The target was L-threonylcarbamoyladenylate synthase from Pseudomonadota.

Target sequence: MREFSSPADASNWLKEGKILIHPTEGVWGLGCNASNSSACKKISYLKKRSDKKNFILLSPSISFVLELSAELEASQIEFLESVWPGHVTVIMQANNSLSQSLKAADNTIAIRVSDHLPIKNLLNSFNDLMVSTSANISNFPTSNSLDEVKKIFDDPDVAVYAHDNGDALKPSSIIDLKTMEYIRE

Starting binder sequence: SLEEAIYEAYEEAQEALFEQFGEDVQAAWEAAGPLSSSEAVEIYLEIKKIYDPILEGLEEAKEAALQ

In silico complex, binder last:
């Protein structure tokens, strides 16, 4: 299995329509270019999941998010600036520039601007949306062992972005931007 | 366009194989009875070894059609 320490090399791997085992604030993730439908479906295959959404989007910046969101009020933009970059996932309406395959039935997306430095560096180099999901077979627990994750997801289209996870003990908070209610604290 | 039709046919075939893989793994887990996590992963990997070359062949057929 190929491993990349360089954000630029990992970015080129994503641009080729390939899949990364990547660090997160807490657990290992599986990610690919959000614009590559075949790569997104390959992740579902690797997880033994019917092609249903449970992916989040990782964005390089708040500015990038604002270009793909439905129209936001000033108070909503201020809220995003108060939590991002950070370990907070936001549910929001997407505009028509984003592919329907990335949206829920109600045109919402789950999106985050991460403050985890290896991911920030990767996304700054990639400069586009990355899908992300936990690196586990569906209904199985996550593993802290990179060696275990590499064995499970051993595939020629999978490489490792070889940096450490963060110290988060819980998954990200999830907040609905329209209602300002936490779905998960 | 012809290219769009080729991509749509490929994506349809790929999705069907992904669904069949998931069904085969689930059926094998149920047939085996109680499993440890490592035994379940071994079954998953054995079935994946069957599907990986089929999916690779599908990718090659798509690429040939796009020539």
């Amino acid at each position: 299995m190929r491993e990349f320490s360089s954000p630029a090399d990992a970015s080129n791997w994503l641009k080729e329509g390939k899949i990364l085992i990547h660090p997160t604030e807490g657990v290992w993730g599986l990610g690919c270019n959000a614009s590559n439908s075949s790569a997104c479906k390959k992740i579902s295959y690797l997880k033994k999941r019917s092609d249903k959404k449970n992916f989040i989007l990782l964005s390089p910046s708040i500015s990038f998010v604002l270009e793909l969101s439905a129209e936001l009020e000033a108070s909503q933009i201020e809220f995003l600036e108060s939590v991002w970059p950070g370990h907070v996932t936001v549910i929001m309406q997407a505009n028509n520039s984003l592919s329907q395959s990335l949206k829920a039935a109600d045109n919402t997306i789950a999106i985050r601007v991460s403050d985890h430095l290896p991911i920030k560096n990767l996304l700054n180099s990639f400069n586009d949306l990355m899908v992300s999901t936990s690196a586990n077979i569906s209904n199985f627990p996550t593993s802290n062992s990179l060696d275990e994750v590499k064995k499970i997801f051993d595939d020629p289209d999978v490489a490792v972005y070889a940096h450490d996870n963060g110290d988060a003990l819980k998954p990200s908070s999830i907040i609905d931007l329209k209602t300002m209610e936490y779905i998960r604290e | 366009s012809l290219e769009e039709a080729i991509y749509e046919a490929y994506e349809e075939a790929q999705e069907a194989l992904f669904e069949q893989f998931g069904e085969d793994v689930q059926a094998a887990w149920e047939a085996a009875g109680p499993l440890s996590s490592s035994e379940a992963v071994e079954i998953y990997l054995e079935i994946k070894k069957i599907y990986d070359p089929i999916l690779e062949g599908l990718e090659e057929a798509k690429e040939a059609a796009l020539q």

All structures and binding outcomes were computed predictions, and none was measured experimentally.

## Mutant 1

The binder substitution Phe21 to Leu, in helix 1, reduced predicted affinity. Neither this mutant nor the starting binder could be placed reliably on the target, so no contact explained the cost of removing the ring. The starting binder remained the working design.

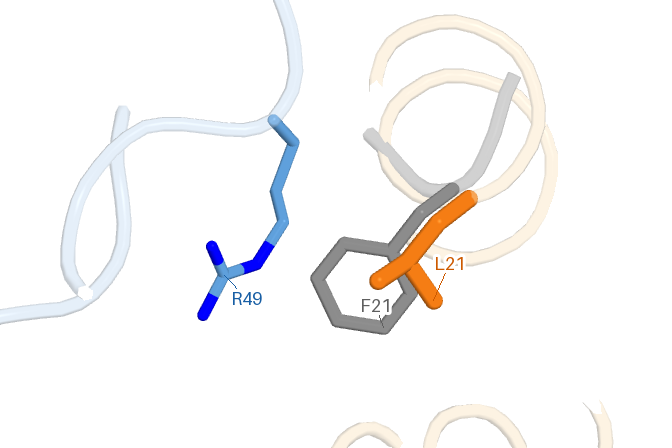
Phe21 to Leu near target Arg49, with the old binder overlaid on the new pose (old side chain gray, new orange, target blue). Throughout, dashed lines are the polar contacts of just the one model drawn; the description keeps to bonds found in a majority of the models.

## Mutant 2

The variant combining Val41 to Ile and Leu45 to Phe was predicted to bind worse and was dropped. Both substitutions enlarged hydrophobic side chains on helix 2, but the binding mode stayed uncertain and neither could be blamed individually.

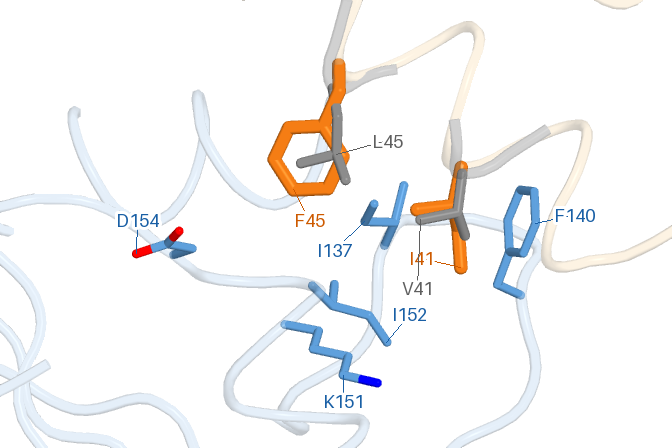
Val41 to Ile and Leu45 to Phe, with target Ile137, Phe140, Lys151 and Ile152.

## Mutant 3

With Gly57 to Ala, the binder likely ranked alongside the working design, which was retained. Alanine generally suits a helix better than glycine, but this helix 2 residue made no consistent contact with the target.

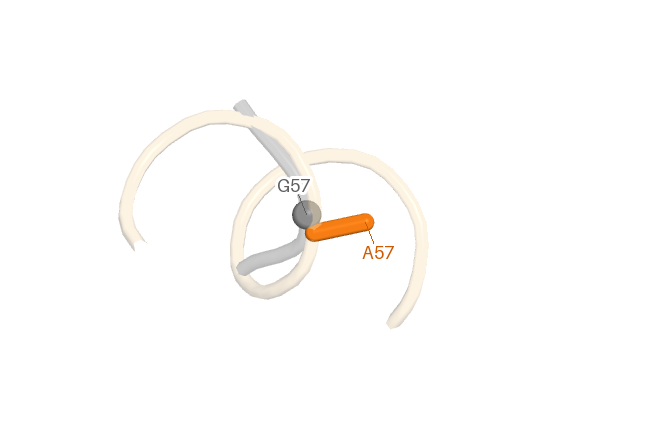
Gly57 to Ala, with no target residue close enough to show.

## Mutant 4

Together, Phe21 to Tyr and Lys48 to Trp lowered predicted affinity and were discarded. They added a hydroxyl on helix 1 and exchanged a charge for a bulky ring on helix 2. No dependable placement emerged to explain the loss.

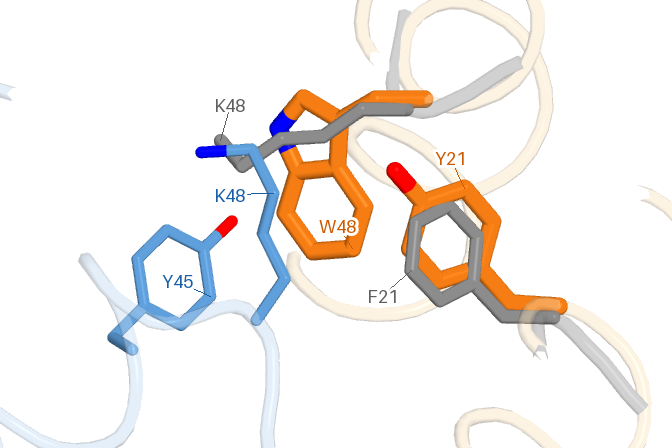
Phe21 to Tyr and Lys48 to Trp near target Tyr45 and Lys48, with the old binder overlaid on the new pose.

## Mutant 5

The Ser38 to Glu variant was predicted to bind better and became the working design. The binder now adopted a defined pose, although Glu38, on helix 2, formed no persistent target contact. Any benefit may have been indirect, through helix stability or long-range electrostatics.

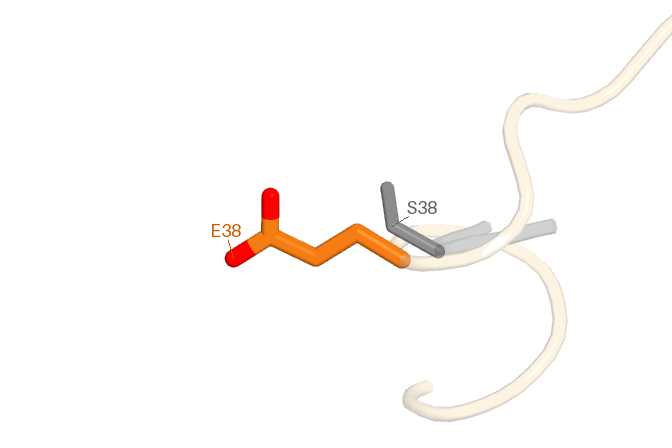
Ser38 to Glu, with no target residue within drawing range.

## Mutant 6

With Glu19 to Asp and Tyr44 to Val, the binder likely ranked far below the working design. Glu19 on helix 1 had formed a salt bridge with target Arg49, while Tyr44 on helix 2 had hydrogen-bonded to the backbone of target Leu46 and rested against target Ile137. The mutant lost its defined pose, perhaps because the shorter side chains could not reach these partners.

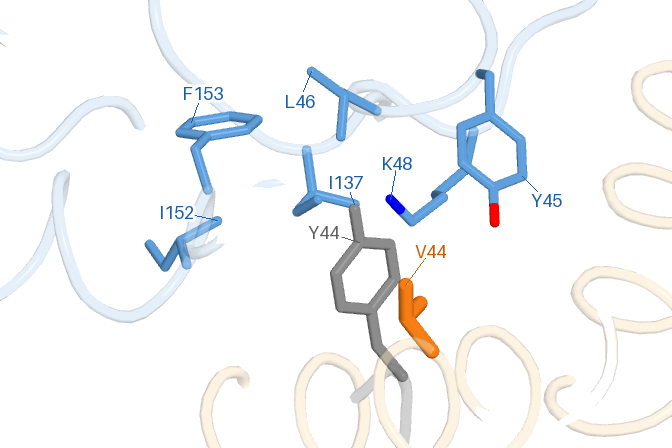
Tyr44 to Val, with target residues including Leu46, Ile137 and Ile152.

## Mutant 7

The Tyr44 to His substitution reduced predicted affinity and left the pose uncertain. Histidine is also aromatic and can form hydrogen bonds, but it was probably too short and polar to replace tyrosine against both the Leu46 backbone and Ile137 of the target.

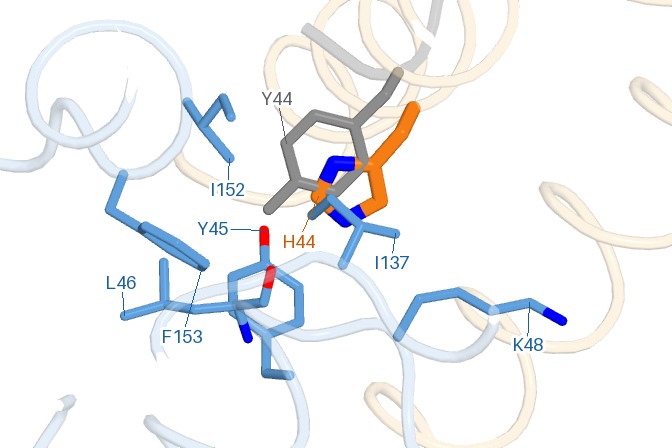
Tyr44 to His, with target residues including Leu46, Ile137 and Ile152.

## Mutant 8

The Leu55 to Tyr variant was predicted to bind worse. Leu55 on helix 2 had lain against target Tyr45, whereas the mutant had no reliable placement. The larger, more rigid side chain may have fitted poorly beside that ring.

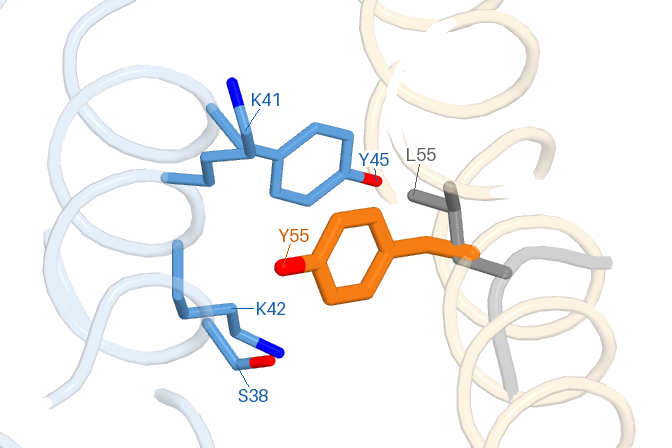
Leu55 to Tyr, with target Ser38, Lys41, Lys42 and Tyr45.

## Mutant 9

With Leu45 to Ile, the binder likely ranked far above the working design, and replaced it. Leucine at this helix 2 position had only grazed target Lys151 and Ile152, whereas isoleucine packed against Lys151. Branching nearer the backbone may have given a closer fit to the aliphatic part of that lysine.

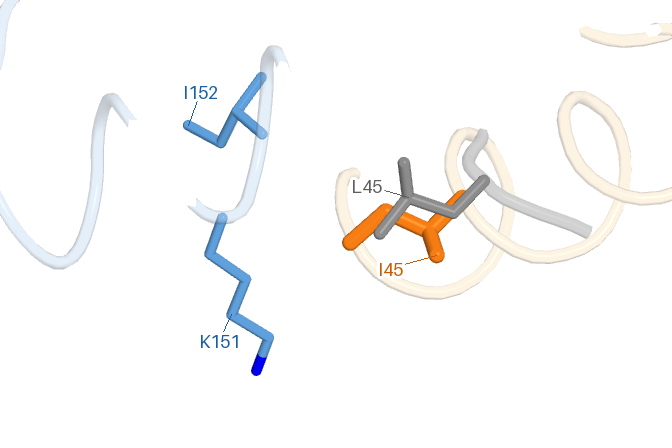
Leu45 to Ile, with target Lys151 and Ile152.

## Mutant 10

The Ile45 to Glu substitution sharply reduced predicted affinity. Glutamate could in principle have paired with target Lys151, but the pose became unreliable instead. This suggested that the position depended on nonpolar packing more than on a complementary charge.

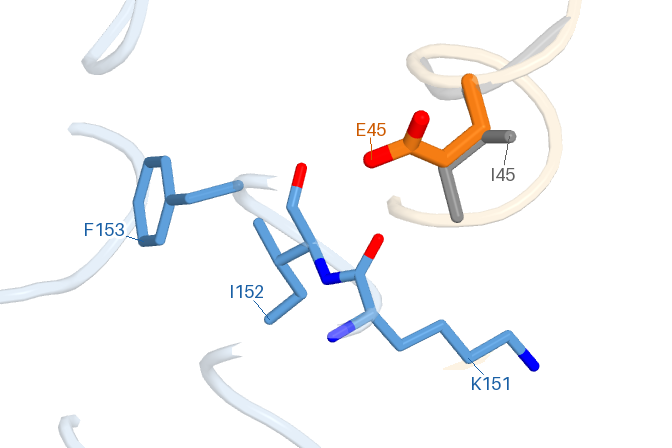
Ile45 to Glu overlaid on the earlier pose, with target Lys151, Ile152 and Phe153.

## Mutant 11

The variant combining Phe21 to Tyr and Ser37 to Asp was predicted to bind about as well and was not adopted. Its pose differed, and Tyr21 lacked the contact that Phe21 had made with target Tyr45. Ser37 on helix 2 had brushed target Phe140 and Pro141. Asp37 instead formed salt bridges with target Arg112 and Arg184, hydrogen-bonded to target Ser172 and touched target Ile56.

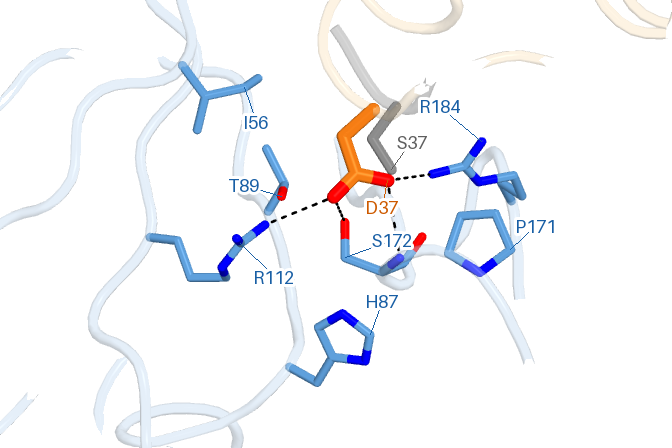
Ser37 to Asp near target Ile56, Arg112, Ser172 and Arg184, with the old binder overlaid on the new pose.

## Mutant 12

With Phe18 to Arg and Ser37 to Asp, the binder likely ranked alongside the working design, which was kept. Phe18 on helix 1 had packed against target Lys41, Lys42 and Tyr45, but Arg18 found no lasting partner. Asp37 made the same contacts as in mutant 11, suggesting that its carboxylate drew the binder toward the target arginines without a net gain.

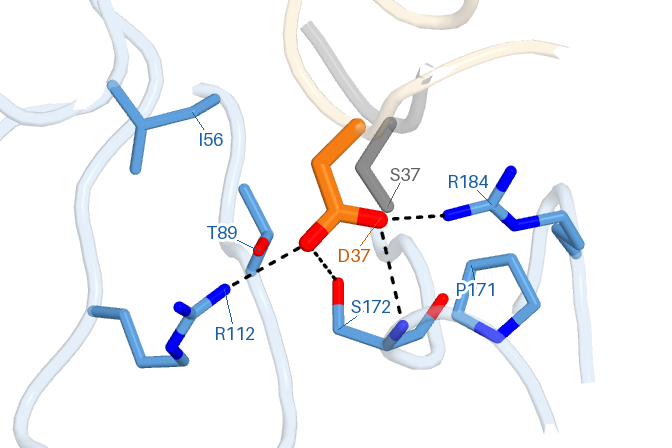
Ser37 to Asp near target Arg112, Ser172 and Arg184, with the old binder overlaid on the new pose.

## Mutant 13

Together, Gly22 to Glu and Gln26 to Leu greatly reduced predicted affinity. On helix 1, Gly22 had lightly touched target Lys48 and Gln26 had hydrogen-bonded to it. The mutant could not be positioned with confidence, possibly because glutamate crowded that lysine or because leucine could not supply the hydrogen bond.

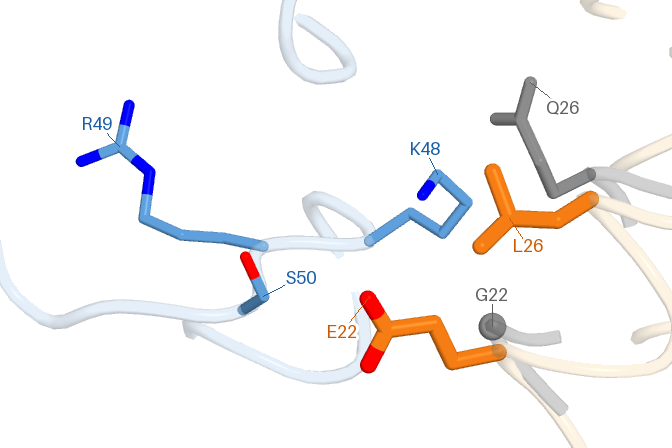
Gly22 to Glu and Gln26 to Leu, with target Lys48, Arg49 and Ser50.

## Mutant 14

The variant combining Ala40 to Met and Lys48 to Asn, both on helix 2, was predicted to bind better and became the working design. Met40 kept alanine's contact with target Phe140 and also reached target Pro141. Binder Lys48 had bonded to the backbone of target Asp154 and paired with target Asp155, whereas Asn48 packed against and hydrogen-bonded to target Lys48.

The pose shifted, moving binder Phe18 from target Lys41 and Lys42 to target Ser44, Lys48 and Arg49, and breaking a salt bridge between binder Glu15 and target Lys41. The contributions of the two substitutions could not be separated.

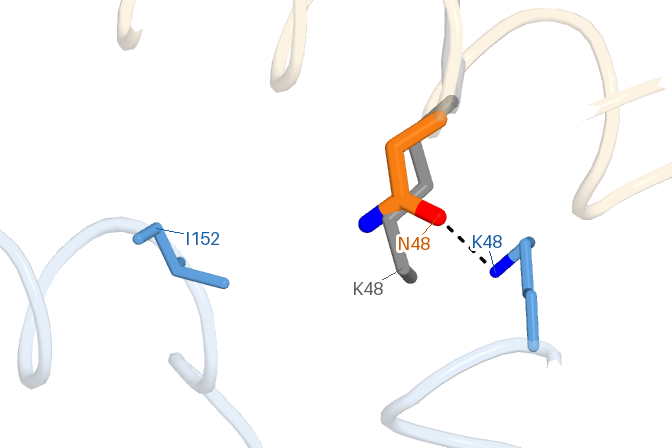
Binder Lys48 to Asn near target Lys48 and Ile152, with the old binder overlaid on the new pose.

## Mutant 15

With Ile45 to Tyr, the binder likely ranked below the working design. The tyrosine still lay against target Lys151, but binder Val41 lost contact with target Ile152, and binder Phe18 with target Ser44. The bulky ring may have disturbed the fit of the helices.

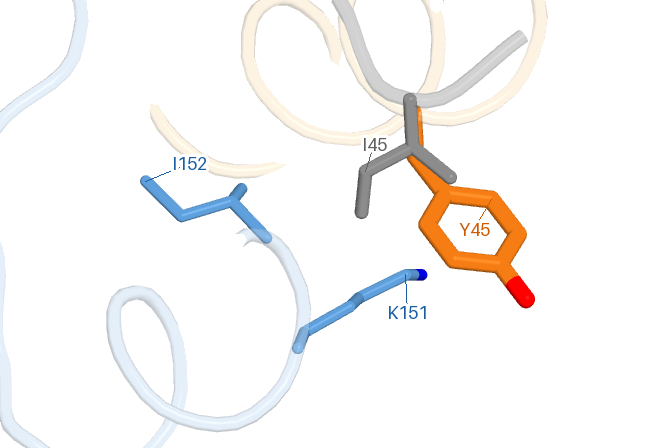
Ile45 to Tyr, with target Lys151 and Ile152.

## Mutant 16

The paired substitutions Phe21 to Tyr and Glu38 to Tyr greatly reduced predicted affinity. Phe21 had rested on target Lys48, and Glu38 had only skimmed target Glu148. The mutant had no well-defined pose, like the earlier designs lacking Glu38, although either substitution could have been responsible.

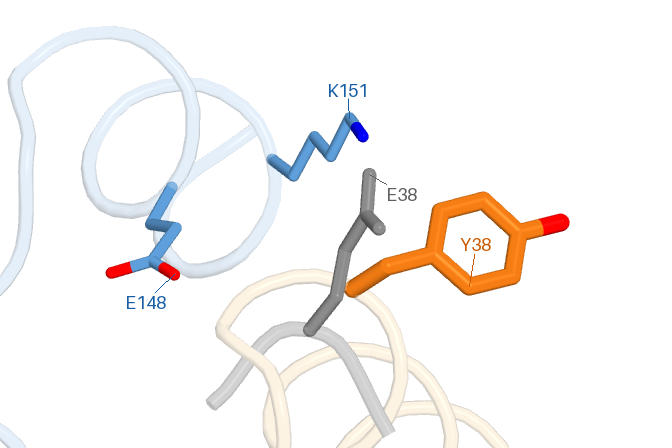
Glu38 to Tyr overlaid on the earlier pose, with target Glu148 and Lys151.

## Mutant 17

The variant combining Glu15 to Asp and Pro53 to Val was predicted to bind better and became the working design. On helix 1, Glu15 had scarcely met target Ser50. The shorter Asp15 packed against it, hydrogen-bonded to it and formed a salt bridge with target Lys52, while binder Phe18 lost contact with target Ser44. Val53, like the proline, had no regular target partner but may have stabilized helix 2, so the gain could not be assigned to Asp15 alone.

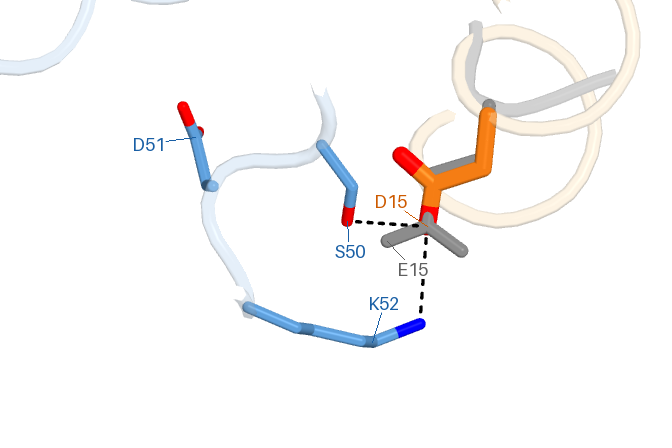
Glu15 to Asp, with target Ser50, Asp51 and Lys52.

## Mutant 18

With Asp15 to Lys and Tyr51 to Glu, the binder likely ranked far below the working design. Asp15 had engaged target Ser50 and Lys52, and Tyr51 on helix 2 had lain against target Lys48. In the mutant's different pose, Lys15 grazed target Phe140 and Glu51 met target Asn139. Repulsion from target Lys52 and lost aromatic packing were both plausible causes.

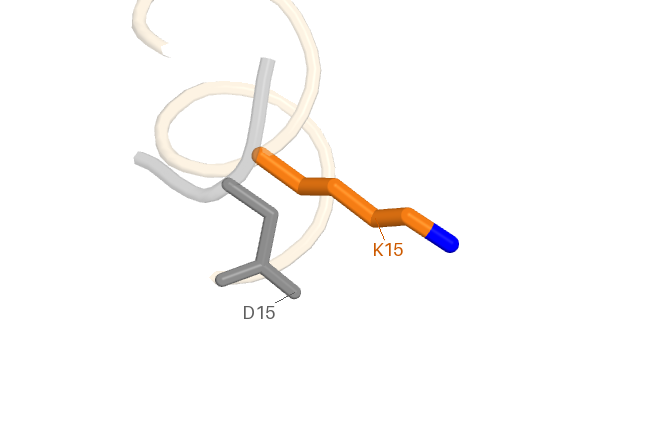
Asp15 to Lys, with the old binder overlaid on the new pose and no target residue near enough to show.

## Final design

Mutant 17 was the best design overall and was predicted to bind far better than the starting binder, with a confidently modelled interface. It carried Glu15 to Asp, Ser38 to Glu, Ala40 to Met, Leu45 to Ile, Lys48 to Asn and Pro53 to Val.

Final binder sequence: SLEEAIYEAYEEAQDALFEQFGEDVQAAWEAAGPLSSEEMVEIYIEINKIYDVILEGLEEAKEAALQ

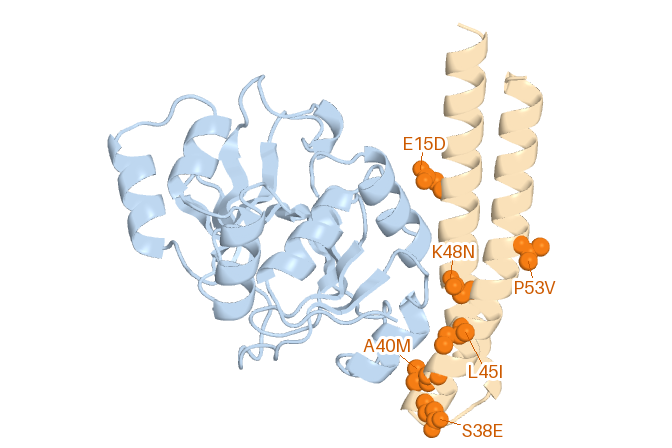
The final complex, with the target pale blue, the binder pale orange and side chains differing from the start as orange spheres.

The predictions favored hydrophobic cover for target Ile137, Phe140, Pro141 and Ile152, supplied by binder Trp29, Met40, Val41 and Tyr44, with a compact, branched Ile45 against target Lys151. Binder Phe18, Phe21, Tyr51 and Leu55 provided aromatic and aliphatic packing around target Tyr45 and Lys48. Short polar side chains completed the interface: binder Asp15 engaged target Ser50 and Lys52, binder Ser37 bonded to target Glu148, and binder Asn48 and Asp52 held target Lys48. Glutamate was favored at binder position 38 despite little direct contact.

The predictions disfavored histidine at binder position 44, glutamate or tyrosine at 45, tyrosine at 55 and leucine at 21. Paired substitutions that removed binder Asp15 and Tyr51, Glu19 and Tyr44, Gly22 and Gln26, or Phe21 and Glu38 were strongly disfavored.